Nanobody substitutions against a lactococcin 972 family bacteriocin

The target was a lactococcin 972 family bacteriocin from Globicatella.

Target sequence: MLASPMIVYAATQYVDGGTWNYGVCHTMNCGYSDYLHPTQYHSSTVIHPTKGSNYAEAYAGYWAQAKVYNIPPTGMSYYYNVY

Starting nanobody, numbered sequentially along the chain: QVQLVESGGGLVQPGGSLRLSCAASGFSDDGNTLESMGWFRQAPGQGLEAVAAINWKDGSTYYADSVKGRFTISRDNSKNTLYLQMNSLRAEDTAVYYCFALFTYDDEYYRATDYWGQGTLVTVSS

Backbone model:
Amino acid sequence: MLASPMIVYAATQYVDGGTWNYGVCHTMNCGYSDYLHPTQYHSSTVIHPTKGSNYAEAYAGYWAQAKVYNIPPTGMSYYYNVY
Amino acid sequence: QVQLVESGGGLVQPGGSLRLSCAASGFSDDGNTLESMGWFRQAPGQGLEAVAAINWKDGSTYYADSVKGRFTISRDNSKNTLYLQMNSLRAEDTAVYYCFALFTYDDEYYRATDYWGQGTLVTVSS
């Protein structure tokens, strides 16, 4: 189980049967979106409007973890999906 | 759309006080939820530093060690406004202060977006 990091501007939510952790990294220079679904294939996405995006997929029971590095944490969007 | 407007910055002597405000507007009953708000700051030539934050649902707060006991974050839920009371100001508190808000949306799919204000300059100088 991934423990929630201590991040100033972040959230943990339980959605669609899974656990979603997202927000600004502790280092204040990245944004992340991590999603875990215990029974279904799933994905997670983080998008910065000008600096890039990242996407990860995972099998049931594994974290899909996506990060965008080396940016000010401004105006990001965070998504998950269950397949 | 969502806008964050900061105010209250200015020039103040060491030991003085300022109160920053951040008014959130442009969100409506279109399925969005305010999850948290907080303050960052950036001193000249430095990276961003988290200052204080508040969870909008349960009211729990975070403070950087450098500001504990001197700064107080608070909110007015009826106005969707965040405040930062800054007391016992020091030269090292000089920075641009940014308001930050995290929203979630539940329309076609569940998603989250953060928003930032334009920044307000606080200068602590004798």
């Amino acid at each position: 189980m991934l423990a929630s990091p201590m991040i100033v501007y972040a959230a943990t939510q339980y959605v669609d049967g899974g656990t979603w952790n997202y927000g600004v990294c502790h280092t204040m220079n990245c944004g992340y979106s991590d999603y875990l679904h215990p029974t279904q294939y799933h994905s997670s996405t983080v998008i910065h409007p000008t600096k890039g995006s990242n996407y990860a997929e995972a099998y049931a029971g594994y974290w899909a973890q996506a990060k965008v590095y080396n940016i000010p944490p401004t105006g990001m969007s965070y998504y998950y999906n269950v397949y | 759309q969502v806008q964050l407007v900061e105010s209250g910055g200015g020039l103040v002597q060491p030991g003085g006080s300022l109160r920053l405000s951040c008014a959130a507007s442009g969100f409506s009953d279109d399925g969005n939820t305010l999850e948290s708000m907080g303050w960052f700051r950036q001193a000249p030539g430095q990276g961003l530093e988290a200052v204080a934050a508040i969870n909008w649902k349960d009211g729990s707060t975070y403070y950087a060690d450098s500001v504990k006991g001197r700064f107080t974050i608070s909110r007015d839920n009826s106005k969707n406004t965040l405040y930062l009371q800054m007391n016992s100001l020091r030269a090292e508190d000089t920075a641009v202060y940014y308001c930050f808000a995290l929203f979630t949306y539940d329309d076609e799919y569940y998603r989250a977006t953060d928003y930032w204000g334009q920044g307000t300059l606080v200068t602590v100088s004798s």

All structures and changes in binding were computed, and none was measured.

For the A112I+D114K mutant, predicted affinity fell far below that of the starting design, which remained the incumbent. Both positions lay in CDR3, where A112 had paired its backbone with target Y78, and D114 had hydrogen-bonded to target G75, M76 and Y78. The mutant could not be placed reliably. Added bulk, reversed charge or both may have disrupted this close pairing.

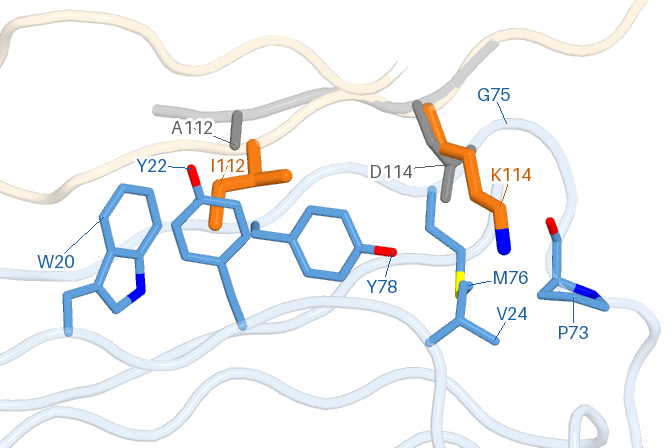
A112I+D114K laid onto the earlier pose near target Y22, M76 and Y78, with old side chains gray, new ones orange and target residues blue. In every panel, a dashed line is a polar contact in that particular model; the text counts only contacts that most of the models share.

The binder was altered by L102D+R111Y, and its modelled grip loosened greatly. In CDR3, L102 had rested against target Y22, and R111 against target Y79. No dependable complex emerged. Burying a carboxylate beside an aromatic ring was a plausible cost, although the two substitutions were not separated.

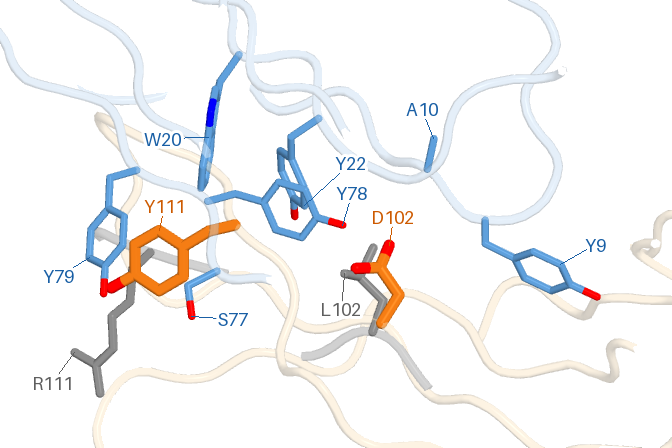
L102D+R111Y laid onto the earlier pose near target Y22 and Y79.

Against the target, L102Q+D114N was predicted to perform worse than the incumbent. Glutamine put a polar amide where leucine had met target Y22, while asparagine removed the charge beside target M76 and Y78. The mutant's position was uncertain, so its contacts could not show which mattered.

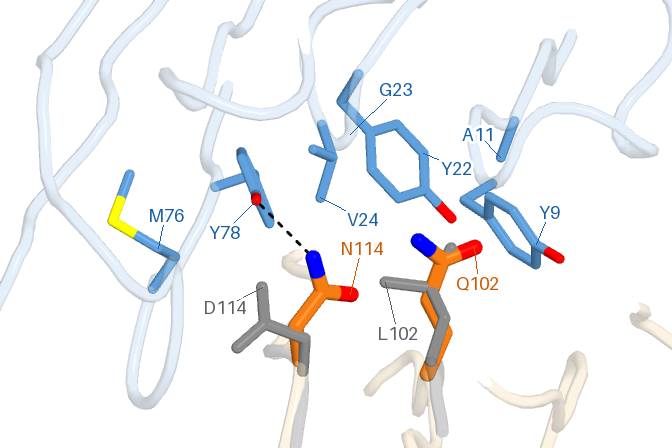
L102Q+D114N with target Y22, M76 and Y78.

The F100L complex was computed to bind far less tightly than the incumbent. F100, at the base of CDR3, had packed against target Y9, and the leucine mutant had no convincing binding mode. Since leucine is also hydrophobic, this single substitution suggested that the site needed the ring's size or flat face.

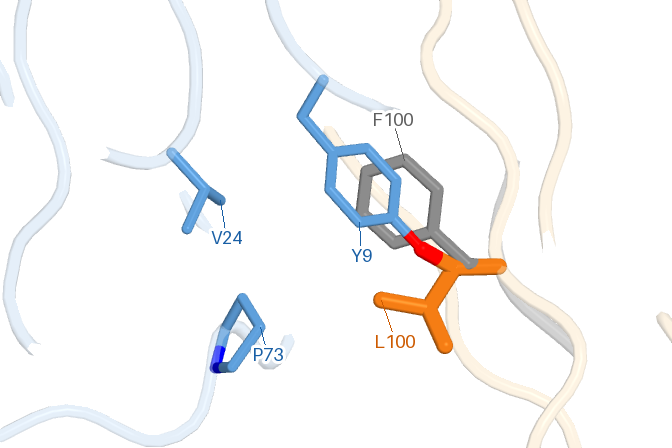
F100L with target Y9, V24 and P73.

With D29F+N32I, the complex was expected to form more readily, and this mutant became the incumbent. Neither CDR1 position touched the target consistently, before or after becoming hydrophobic. Elsewhere, binder V51 gained a backbone hydrogen bond to target Y9. A change in loop shape was possible, but direct contacts did not explain the gain.

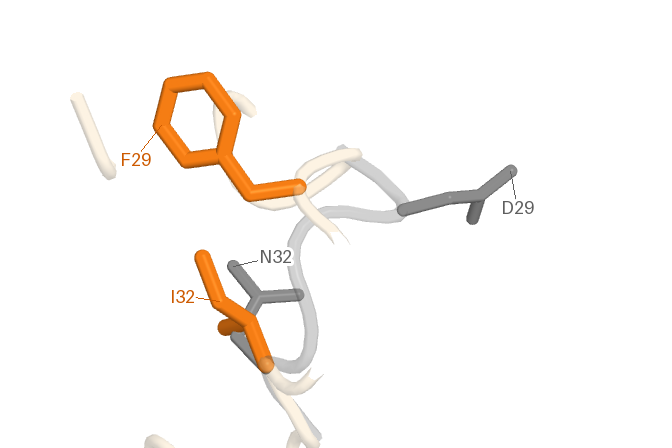
D29F+N32I, with no target residue close enough to draw.

Under T104L+D114T, the predicted interaction was essentially unaffected, and the incumbent stayed. At CDR3 position 104, leucine only grazed target Q13 and Y22, as threonine had. T114 paired its backbone with target G75 and M76 and kept the hydrogen bond to target Y78, suggesting that a small neutral polar residue could stand in for aspartate.

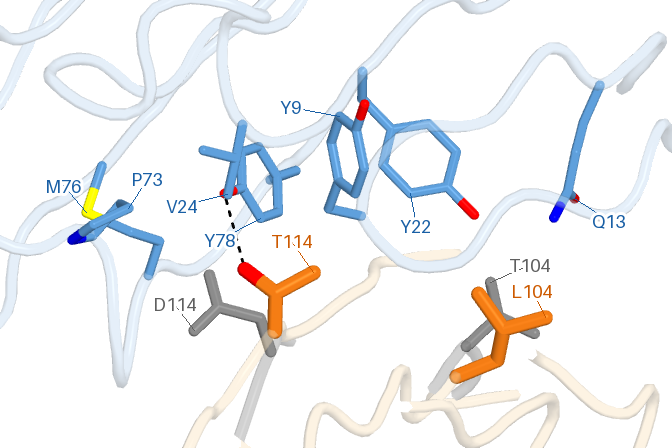
T104L+D114T with target Q13, Y22, M76 and Y78.

For N55F+D114N, predicted affinity stayed about level, and neither substitution was kept. In CDR2, F55 reached target I7 as well as M6, while N114 preserved hydrogen bonds to target M76 and Y78. Binder V51 and A53 lost contacts with target Y9, perhaps offsetting the added packing. The tolerance of N114 hinted that L102Q had caused the earlier L102Q+D114N loss.

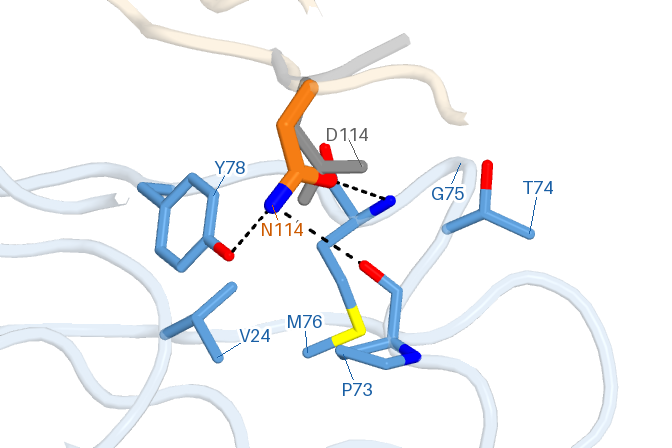
D114N with target P73, G75, M76 and Y78.

The substitutions Y110T+D114F sharply loosened the binder's modelled hold. Y110 in CDR3 had hydrogen-bonded to target Q13 and lain against target V15, W20 and Y80. No trustworthy arrangement was found for the mutant. Threonine probably covered less of that patch, and phenylalanine may have crowded the polar site at binder position 114.

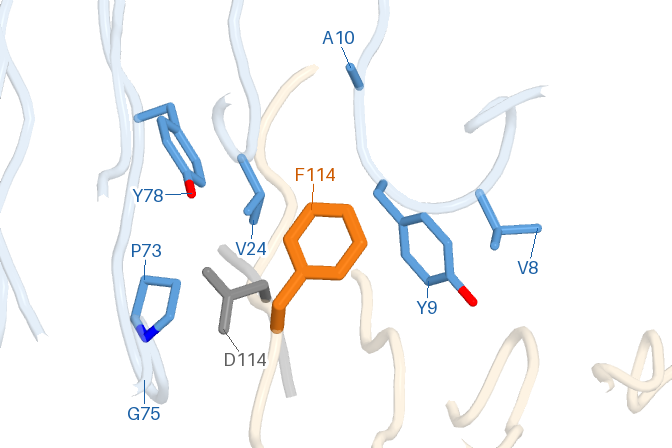
D114F with target P73, G75 and Y78.

The F100A+T113V mutant performed far worse than the incumbent in the prediction, with no well-defined placement. Binder F100 had contacted target Y9 and V24, whereas T113, also in CDR3, only skirted target M76, S77 and Y78. Given F100L, loss of the ring was the likelier cause, though valine could have contributed.

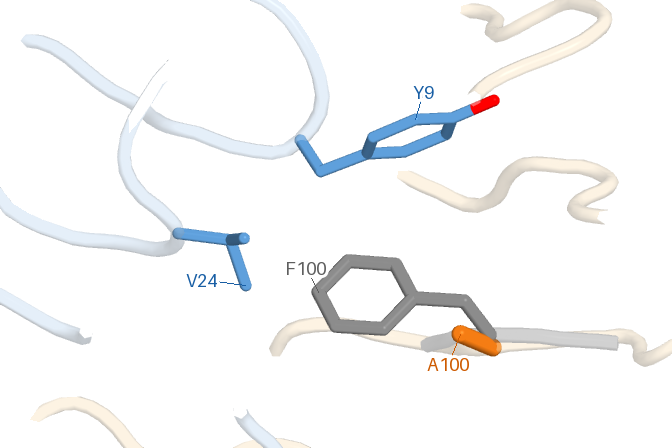
F100A laid onto the earlier pose near target Y9 and V24.

The T104Y+Y110L complex was predicted to bind more tightly than the incumbent, and both substitutions were carried forward. Y104 packed against target Q13 and W20, where threonine had made little contact. L110 kept the contact with target Y80 but gave up the hydrogen bond to target Q13, and binder E35 gained packing on target A11. The new tyrosine appeared to take over part of the old one's role, so the pair may have worked jointly.

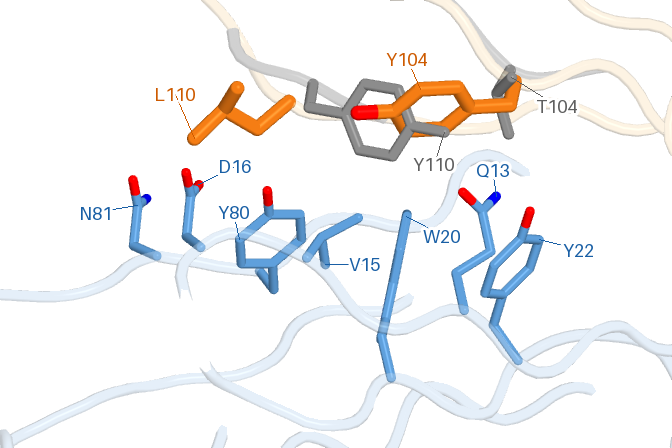
T104Y+Y110L with target Q13, V15, W20 and Y80.

After E35K+D114L, the complex was expected to form far less readily, and its geometry was unresolved. E35 in CDR1 had hydrogen-bonded to target Q13. Lysine reversed that residue's charge, while leucine removed the polar side chain beside target M76 and Y78. Either could have cost hydrogen bonds.

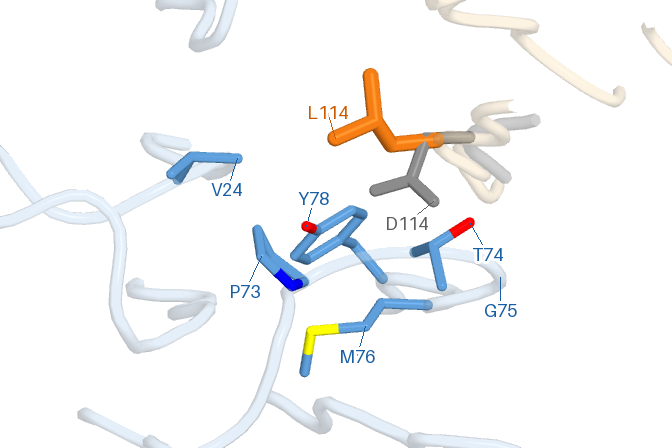
D114L with target G75, M76 and Y78.

Under A112Y+D114E, the computed interaction was strongly disfavoured. Binder A112 had fitted against target W20, Y22 and Y78, probably leaving little room for another ring. Glutamate kept the charge of D114 but carried it farther from the backbone. With no reliable structure for the mutant, crowding remained an inference.

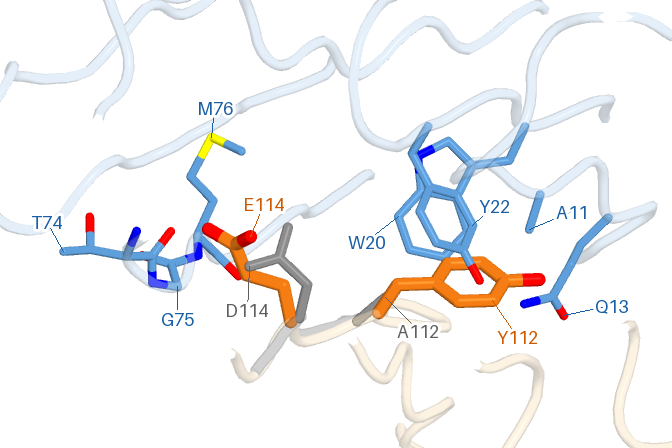
A112Y+D114E laid onto the earlier pose near target W20, Y22 and M76.

For E108G, predicted affinity rose, and the substitution joined the incumbent. This CDR3 position made no lasting target contact in either form. Elsewhere, binder E35 gained a hydrogen bond to target Y22 and binder L48 met target N29, while framework packing on target M28 was lost. Glycine may have eased a turn in the loop or removed an unhelpful charge.

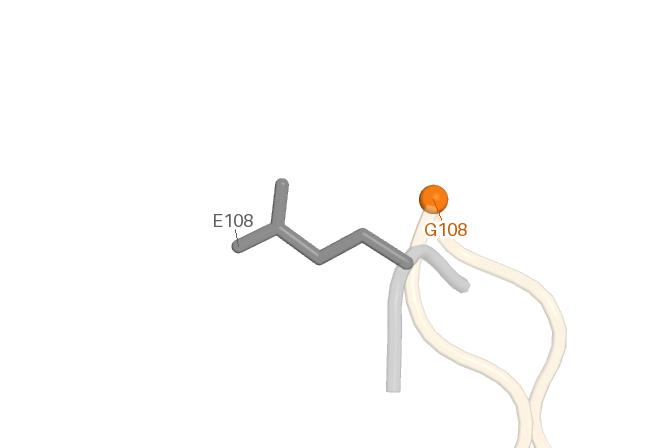
E108G, with the old binder laid onto the new pose and no target residue close enough to draw.

Altering the binder by E35L+Y109F loosened its modelled grip. E35 had hydrogen-bonded to target Q13 and Y22, but leucine, lacking a polar side chain, only brushed target A11 and Y22. In CDR3, F109 lost the steady contact that tyrosine had made with target Y79. Either loss could have accounted for the decline.

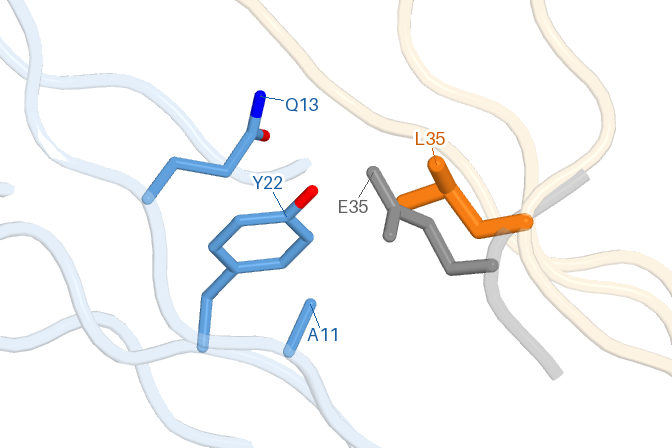
E35L with target A11, Q13 and Y22.

Against the target, L102W+R111Q was predicted to fare far worse than the incumbent, and no credible fit was obtained. Binder L102 had nestled against target A10 and Y22, where tryptophan may have been too large. Glutamine also offered target Y79 a shorter packing surface than arginine had.

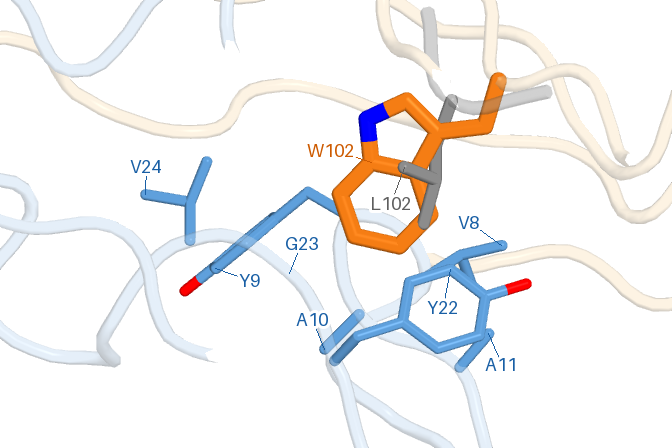
L102W with target Y9, A10 and Y22.

The S36V+R111Y complex was computed to bind more tightly, and it replaced the incumbent. In CDR1, V36 gave up serine's hydrogen bond to the backbone of target V8 and made only glancing contact. Y111 stayed against target Y79, plausibly gaining from ring-to-ring packing, and binder T113 now packed against target S77. Neither substitution could be credited alone, but the result pointed to L102D as the problem in L102D+R111Y.

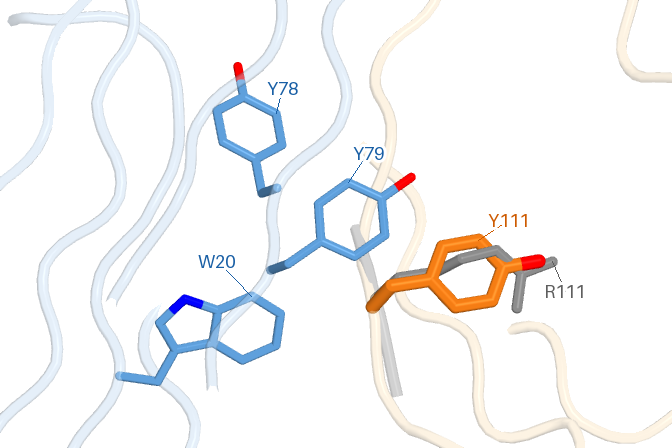
R111Y with target W20, Y78 and Y79.

The best design overall carried D29F+N32I+S36V+T104Y+E108G+Y110L+R111Y. It was predicted to bind far better than the start, through a confidently modelled interface.

Final sequence: QVQLVESGGGLVQPGGSLRLSCAASGFSFDGITLEVMGWFRQAPGQGLEAVAAINWKDGSTYYADSVKGRFTISRDNSKNTLYLQMNSLRAEDTAVYYCFALFYYDDGYLYATDYWGQGTLVTVSS

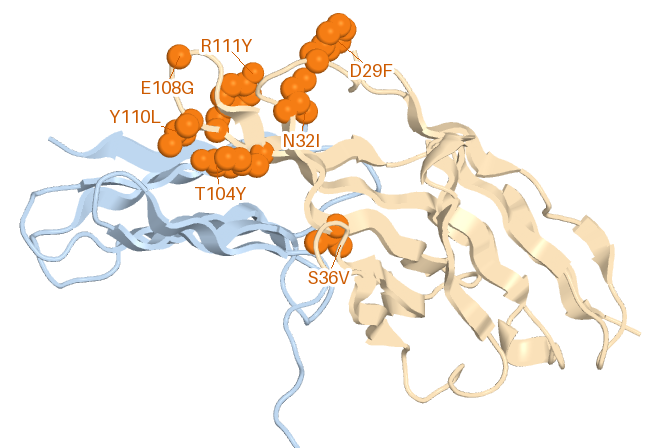
The whole final complex, with the target pale blue, the binder pale orange and side chains that differ from the start as orange spheres.

The predictions favoured a binder that laid CDR3 along the target strand containing M76 and Y78, while framework residues, including F40 and the backbones of W39, V51 and A52, held target Y9. In the binder, they favoured phenylalanine at 100 against target Y9 and V24, a medium hydrophobic side chain at 102 against target Y22, and a small one at 112 where the backbones paired. Position 114 suited a short polar residue, whether aspartate, asparagine or threonine, and glutamate at 35 supplied hydrogen bonds to target Q13 and Y22. Binder Y104, L110 and Y111 covered target W20, Y80 and Y79 respectively. Away from the interface, glycine at 108 and the hydrophobic pair at 29 and 32 were preferred.

The clearest thing to avoid was removing the ring at binder position 100. Evidence from paired substitutions also weighed against polar or very large residues at 102, bulk at 112, long or hydrophobic side chains at 114, and loss of the glutamate at 35.